Mutating a nanobody against a bacterial methyltransferase domain-containing protein

The target is a bacterial methyltransferase domain-containing protein, possibly just one domain of it: MATLEFGEEGARQVERTYATPDVVAQRAQVLALLAPQAGERVLDIGSGPGYLAESIADAVGPTGAVHGLDPSEAMNALAKARCTSRPWVHIQ

The starting binder is a nanobody of 122 residues: QVQLQESGGGLVQAGGSLRLSCAASGRSISNYVLGWFRQAPGKEREFVAAVGWSDGITYNADSVKGRFTISRDNAKNTVSLQMNSLKPEDTAVYYCAAWGPLVKLDSPDIYWGQGTQVTVSS

Modelled complex:
Amino acid sequence: MATLEFGEEGARQVERTYATPDVVAQRAQVLALLAPQAGERVLDIGSGPGYLAESIADAVGPTGAVHGLDPSEAMNALAKARCTSRPWVHIQ
Amino acid sequence: QVQLQESGGGLVQAGGSLRLSCAASGRSISNYVLGWFRQAPGKEREFVAAVGWSDGITYNADSVKGRFTISRDNAKNTVSLQMNSLKPEDTAVYYCAAWGPLVKLDSPDIYWGQGTQVTVSS
């Protein structure tokens, strides 16, 4: 089981990594290829801190769903926080 | 084409165990995420567990963490689900599946098995 605690500096490090231009561009390319549409249900294995799940959630909207899965409890906590306003995102 | 066939379902008392197996044929499954979904009467099909293709990283639904263990054997082209501490709410048809790491659930990009019934009596 991954540790349940993730310090404020660890969360900032994850944010710095996932906000870099190369990672943002990769995520945009993945979204273009997936082409999620309103109402669709998507499974994201290895969802990490939830950046991709958040983007997919905005595209599928509240009539769809995003299921994000990651073995790290720390990553799941970040993903849940990121997606808290989107109840159609289910992080496990 | 990948064809998936489940086995090992049945009736078990609460607290008991079952081991499901899924055999793949048609072509190698070494490049797919393998996993299990289940569907209880009157409910939507839901994710249970998955295992990645490269370093054996496993993913579990919160409802089964600590009770179910997924494993794969690429040489035998199989995936298994060990289900311990079974509860009546685990009653469902269990489906084996193979897919890429990001997939639309309703698309033909997921290969599905036929399903095997698991019934947990109280």

The site centres on the target's strand from R41 to I45. Around it lie the helix residues L34 and L52, a stretch from H67 to P71, and the terminal Q92. The nanobody's CDR3 loop runs along the central strand, making backbone hydrogen bonds to R41, L43 and I45, while CDR2 and the framework cover the area around L69 and P71. Numbering is sequential along each chain and follows no antibody scheme.

Every structure and outcome here is computed rather than measured, so treat the effects on binding as presumably sensible guesses. Each mutant is compared with its parent, the best design up to that point.

Is binding enhanced by K104R? In CDR3, K104 forms a salt bridge with the target's E40, rests against L34 and E40, and hydrogen bonds to the backbone of L34 and A35. No, predicted binding is greatly diminished. The mutant has no reliable placement on the target. Arginine keeps the charge, so its broader tip may simply fit poorly where lysine's compact amine sits.

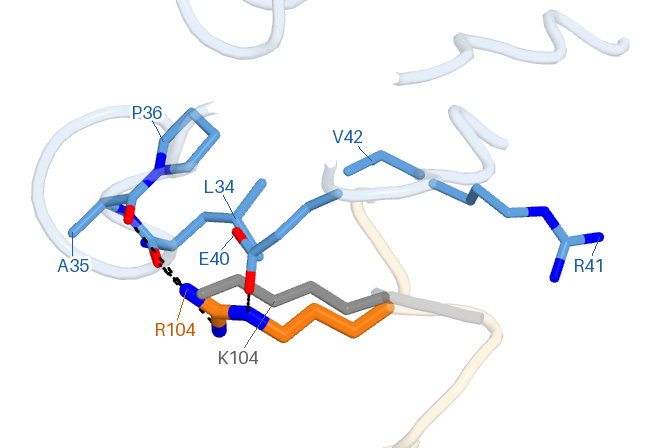
K104R is shown with the old side chain in gray, the new one in orange, and target residues including L34, A35 and E40 in blue. The close-ups each come from a single predicted structure, whose polar contacts are dashed; some don't hold up in repeat predictions, and the text doesn't count them.

Is the interaction likely to be reinforced by L105V? This CDR3 leucine pairs its backbone with the target's R41 and lies against R41 and L43. No, it is likely to be badly undermined. No convincing complex emerges. Valine is hydrophobic too, but is probably too short to cover the same surface.

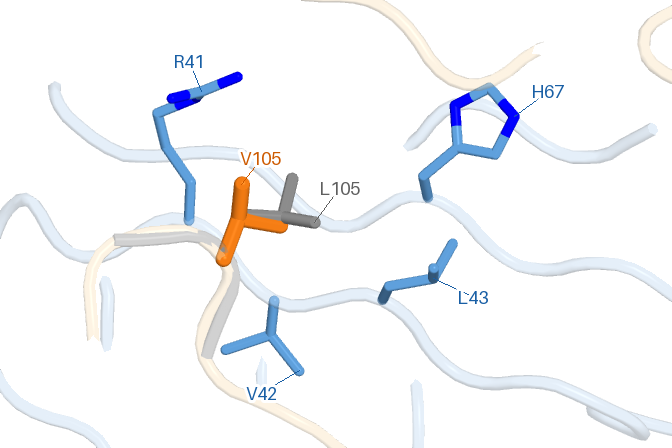
L105V is shown beside the target's R41, V42, L43 and H67.

What is the effect of Y59V? In CDR2, Y59 spreads across the target's I45, L69, D70 and P71. It is unfavourable: predicted binding suffers heavily. The nanobody's position becomes uncertain, plausibly because a small branched side chain cannot span the patch that the ring covers.

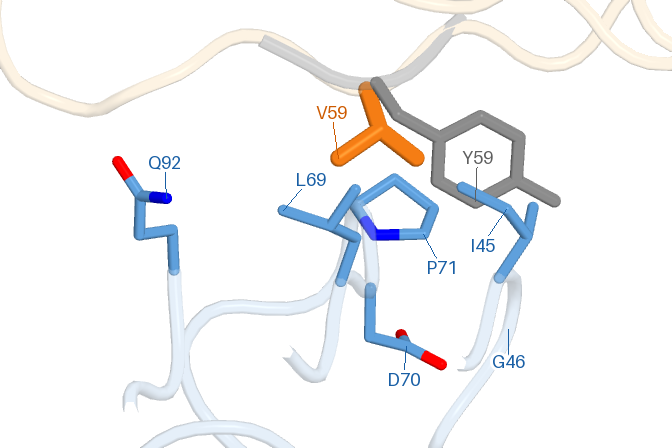
Y59V is laid onto the parent's pose, near target residues including I45, L69, D70 and P71.

Does V103M enhance binding? V103 sits in the middle of the paired stretch of CDR3, with a backbone hydrogen bond to the target's L43. No, modelled binding falls sharply, and no dependable pose is found. A backbone contact alone does not explain this, though valine's preference for extended strands may help hold the loop in shape.

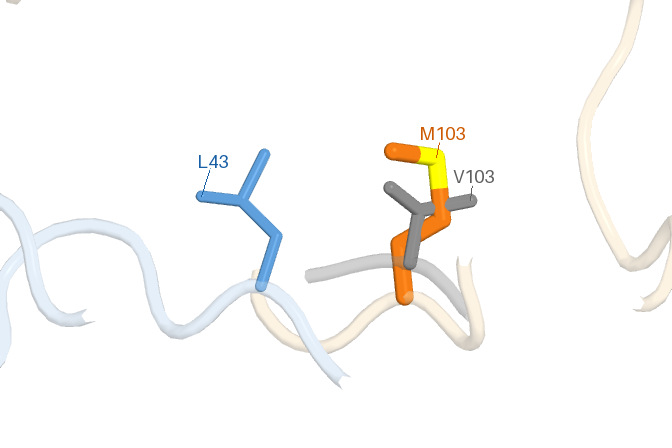
V103M is shown next to the target's L43.

Is D106E likely to strengthen the interaction? D106, in CDR3, makes a salt bridge with the target's R41. No, it is predicted to weaken it severely. Glutamate still makes the bridge, so the contacts leave the loss unexplained. A conserved charge pair is no guarantee of an equivalent design.

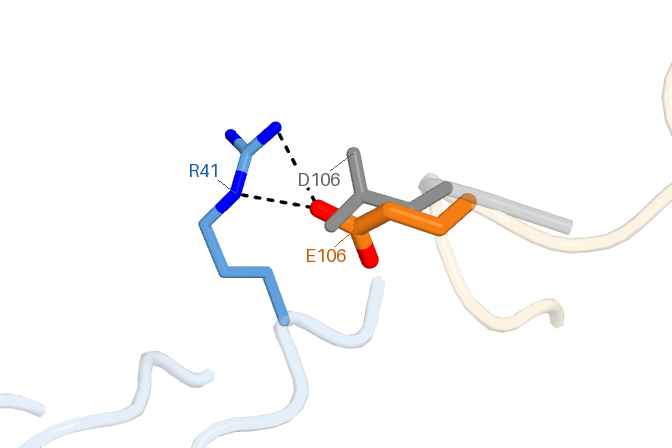
D106E is shown with the target's R41.

How does L105S affect binding? It puts a small polar group in place of the leucine lying on the target's R41 and L43. The predicted effect is strongly unfavourable. The mutant cannot be placed with confidence, presumably because serine offers little to bury against L43 or the hydrocarbon stem of R41.

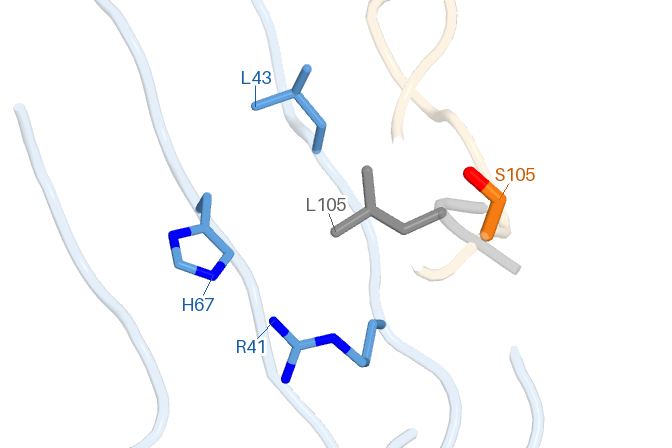
L105S is shown beside the target's R41, L43 and H67.

Is binding improved by L105H, which offers a ring to the leucine's target partners, R41 and L43? No, it is expected to be much poorer. There is no trustworthy bound arrangement. Histidine has more bulk than serine, but its flat, polar ring seems a poor substitute for an aliphatic chain.

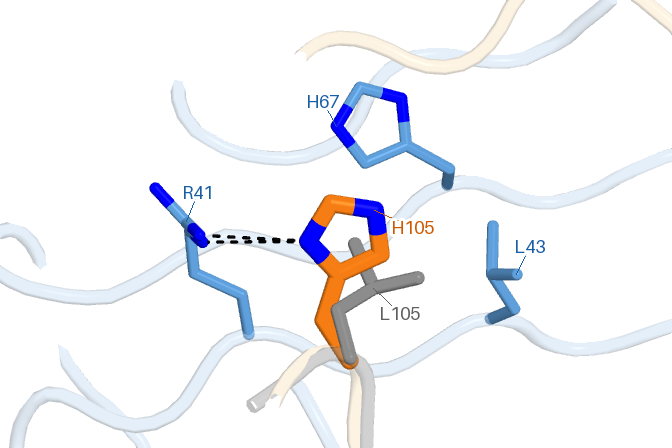
L105H is shown with the target's R41, L43 and H67.

Is the interaction likely to be reinforced by Y59M? Here a flexible chain replaces the tyrosine over the target's I45 and L69 to P71. No, it is likely to be greatly undermined. The prediction settles on no clear pose, suggesting that length and hydrophobicity cannot stand in for a broad, rigid ring.

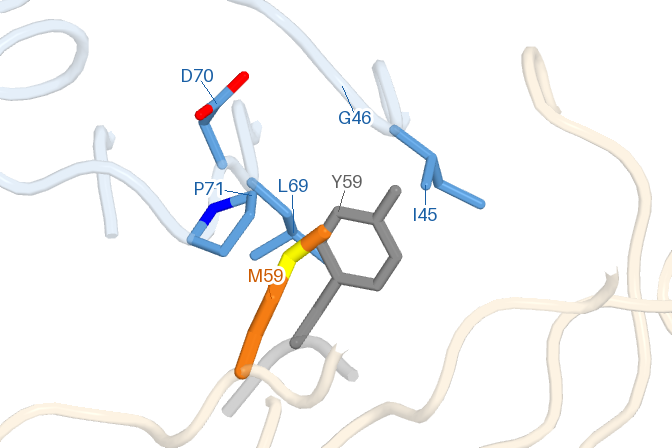
Y59M is shown among the target's I45, G46, L69, D70 and P71.

What does Y59D do to binding? The tyrosine's target contacts include the hydrophobic I45 and L69 and the acidic D70. Predicted binding suffers badly, and the docking is unreliable. Aspartate removes the ring and probably adds the cost of placing a negative charge near D70.

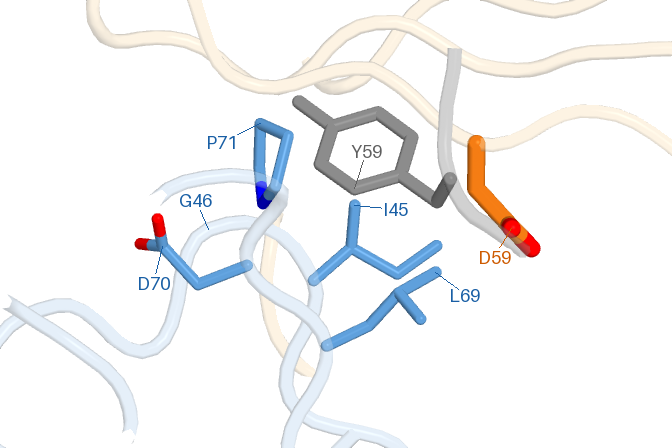
Y59D is shown beside the target's I45, G46, L69, D70 and P71.

Is binding enhanced by P101F? In CDR3, P101 meets the target's I45 through a hydrogen bond between backbones. Yes, predicted binding is enhanced, and this mutant becomes the parent. F101 keeps the bond and also presses against I45. The added hydrophobic contact is a likely reason, although releasing proline's backbone constraint could contribute.

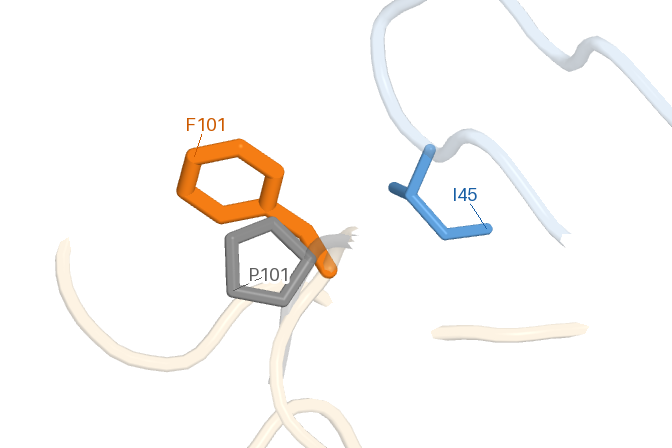
P101F is shown next to the target's I45.

Is I29L likely to reinforce the interaction? I29 lies in CDR1 and has no consistent contact with the target. Yes, it is predicted to, and P101F/I29L is carried forward. L29 makes no lasting contact either, so the interface offers no direct explanation. A change in the nanobody's own loop packing is one possibility.

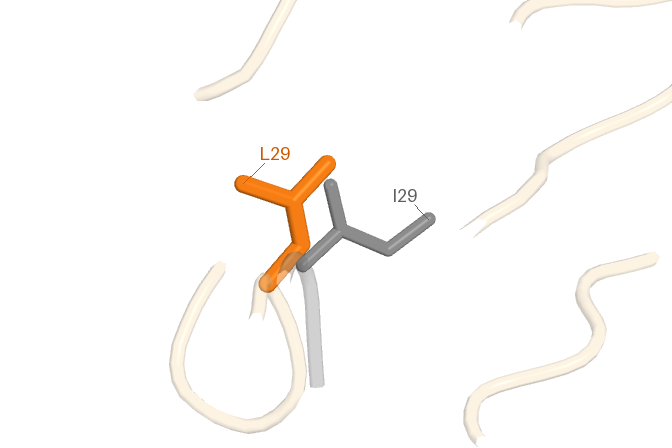
I29L is shown with no target residue near enough to draw.

What is the effect of F101L? The parent's phenylalanine holds the target's I45 by both backbone bonding and packing. It is neutral: predicted binding is essentially unaltered, and F101 stays. Leucine keeps both interactions, though the binder's Y59 loses a contact that it makes with the target's G46 in the parent. Position 101 apparently benefits from a hydrophobic side chain without needing an aromatic one.

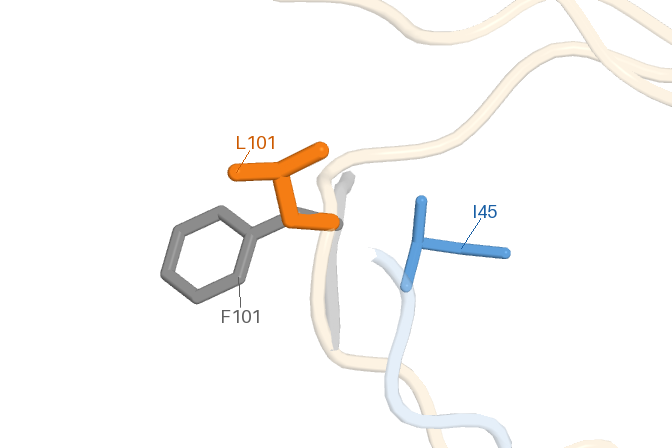
F101L is shown with the target's I45.

Does L105W enhance binding? It brings a much larger side chain to the leucine's spot on the target's R41 and L43. No, computed binding is greatly diminished. Tryptophan retains the backbone bond and packing with R41, but touches H67 instead of L43, and the binder's Y59 loses the target's G46. The indole probably cannot settle where leucine does.

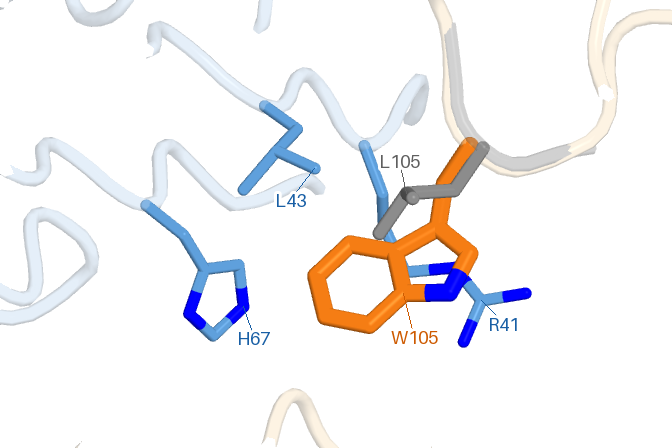
L105W is shown beside the target's R41, L43 and H67.

Is the interaction likely to be reinforced by L102V? This CDR3 leucine touches the target's L34, D44 and L52. Yes, it is likely reinforced, and L102V joins P101F/I29L in the parent. Valine keeps L34 and L52 while dropping D44. It may suit the extended backbone better, or avoid crowding a charged group with a greasy one.

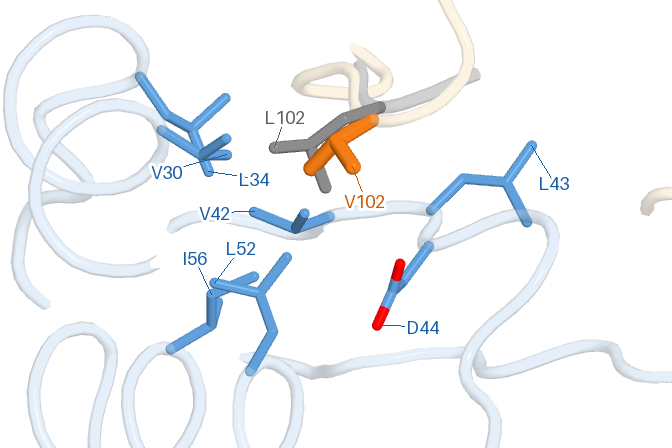
L102V is shown among target residues including L34, D44 and L52.

How does I57T affect binding? I57, in CDR2, leans on the target's P71. The predicted effect is neutral, and the parent keeps isoleucine. Threonine still reaches P71, so this contact appears to tolerate some polarity.

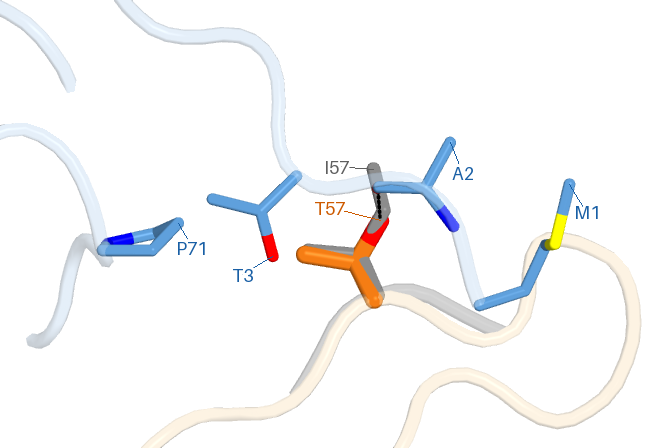
I57T is shown with the target's M1, A2, T3 and P71.

Is binding enhanced by I57V, which trims one carbon from the isoleucine touching the target's P71? No, predicted binding is diminished. Valine maintains that contact, but the binder's V102 loses the target's L52, hinting at a shift across the interface. Size alone cannot be the reason, since the similarly sized threonine is tolerated.

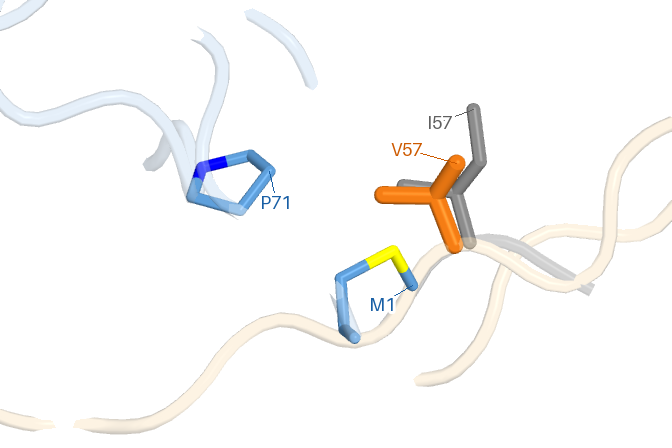
I57V is shown near the target's M1 and P71.

Is L105R likely to strengthen the interaction? The parent's leucine still pairs with the target's R41 and covers R41 and L43. No, it is likely to weaken it drastically. No credible pose results. A positive charge would plausibly be repelled by R41 and be a poor match for L43.

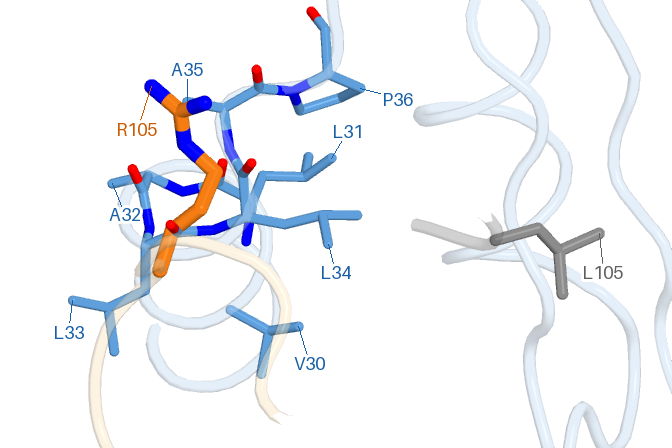
L105R is laid onto the parent's pose, with target residues V30 through P36 drawn.

What is the effect of Y59N? In this parent, the tyrosine contacts the target's I45, G46, L69, D70 and P71. It is very unfavourable for predicted binding, and the complex is left ill-defined. Asparagine is uncharged yet fares badly as aspartate does, which points to the missing ring as the shared problem.

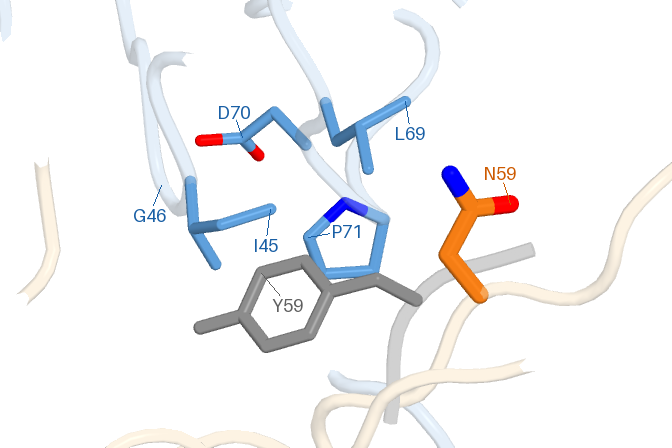
Y59N is shown among the target's I45, G46, L69, D70 and P71.

Is binding enhanced by Y59R? A long chain with a flat, charged tip replaces the ring that spans the target's I45, G46 and L69 to P71. No, modelled binding is greatly diminished. Arginine touches only L69, while the binder's F47 loses its packing against the target's I45, and D62 its packing against Q92. Tyrosine may therefore help seat the neighbouring framework too.

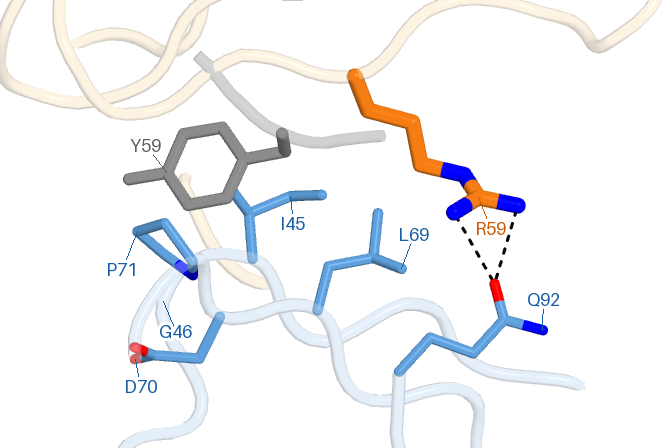
Y59R is shown with the target's I45, G46, L69, D70, P71 and Q92.

The best design is I29L/P101F/L102V, which has a confidently modelled interface and is predicted to bind far better than the start: QVQLQESGGGLVQAGGSLRLSCAASGRSLSNYVLGWFRQAPGKEREFVAAVGWSDGITYNADSVKGRFTISRDNAKNTVSLQMNSLKPEDTAVYYCAAWGFVVKLDSPDIYWGQGTQVTVSS

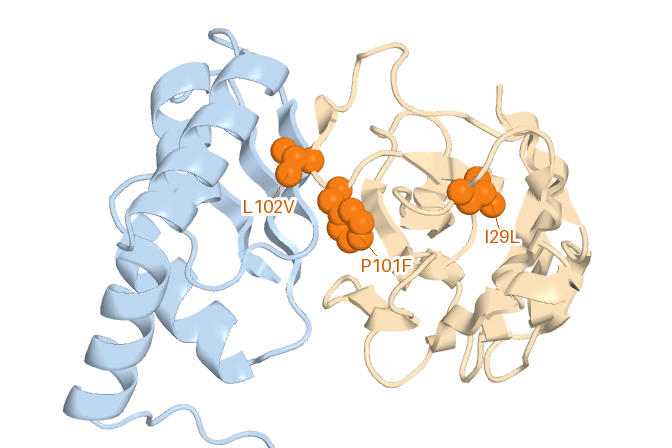
The final complex is shown with the target in pale blue, the binder in pale orange, and the side chains that differ from the start as orange spheres.

The predictions favour a binder whose CDR3 pairs with the target's R41 to I45 strand through the backbones of residues 101, 103 and 105. Along that stretch, they prefer phenylalanine or leucine at 101 to cover the target's I45, and a compact valine at 102 against L34 and L52. They also favour keeping V103, K104 for the target's E40 and nearby backbone, L105 for R41 and L43, and D106 for R41.

Outside CDR3, the predictions favour tyrosine at 59, its ring bridging the target's I45 and the L69 to P71 patch. Position 57 accepts isoleucine or threonine against P71, and leucine at 29 helps without steadily touching the target. In the final model, the binder's V33, F37, F47 and W99 add hydrophobic cover over the target's L43, I45 and L69, and its E44 pairs with R41, though no mutant tests these.

The changes to avoid, by these predictions, are removing the ring at 59, putting valine at 57 or methionine at 103, and making 105 smaller, bulkier or polar. Even K104R and D106E carry large predicted costs, so this target appears to care about side-chain shape as well as charge.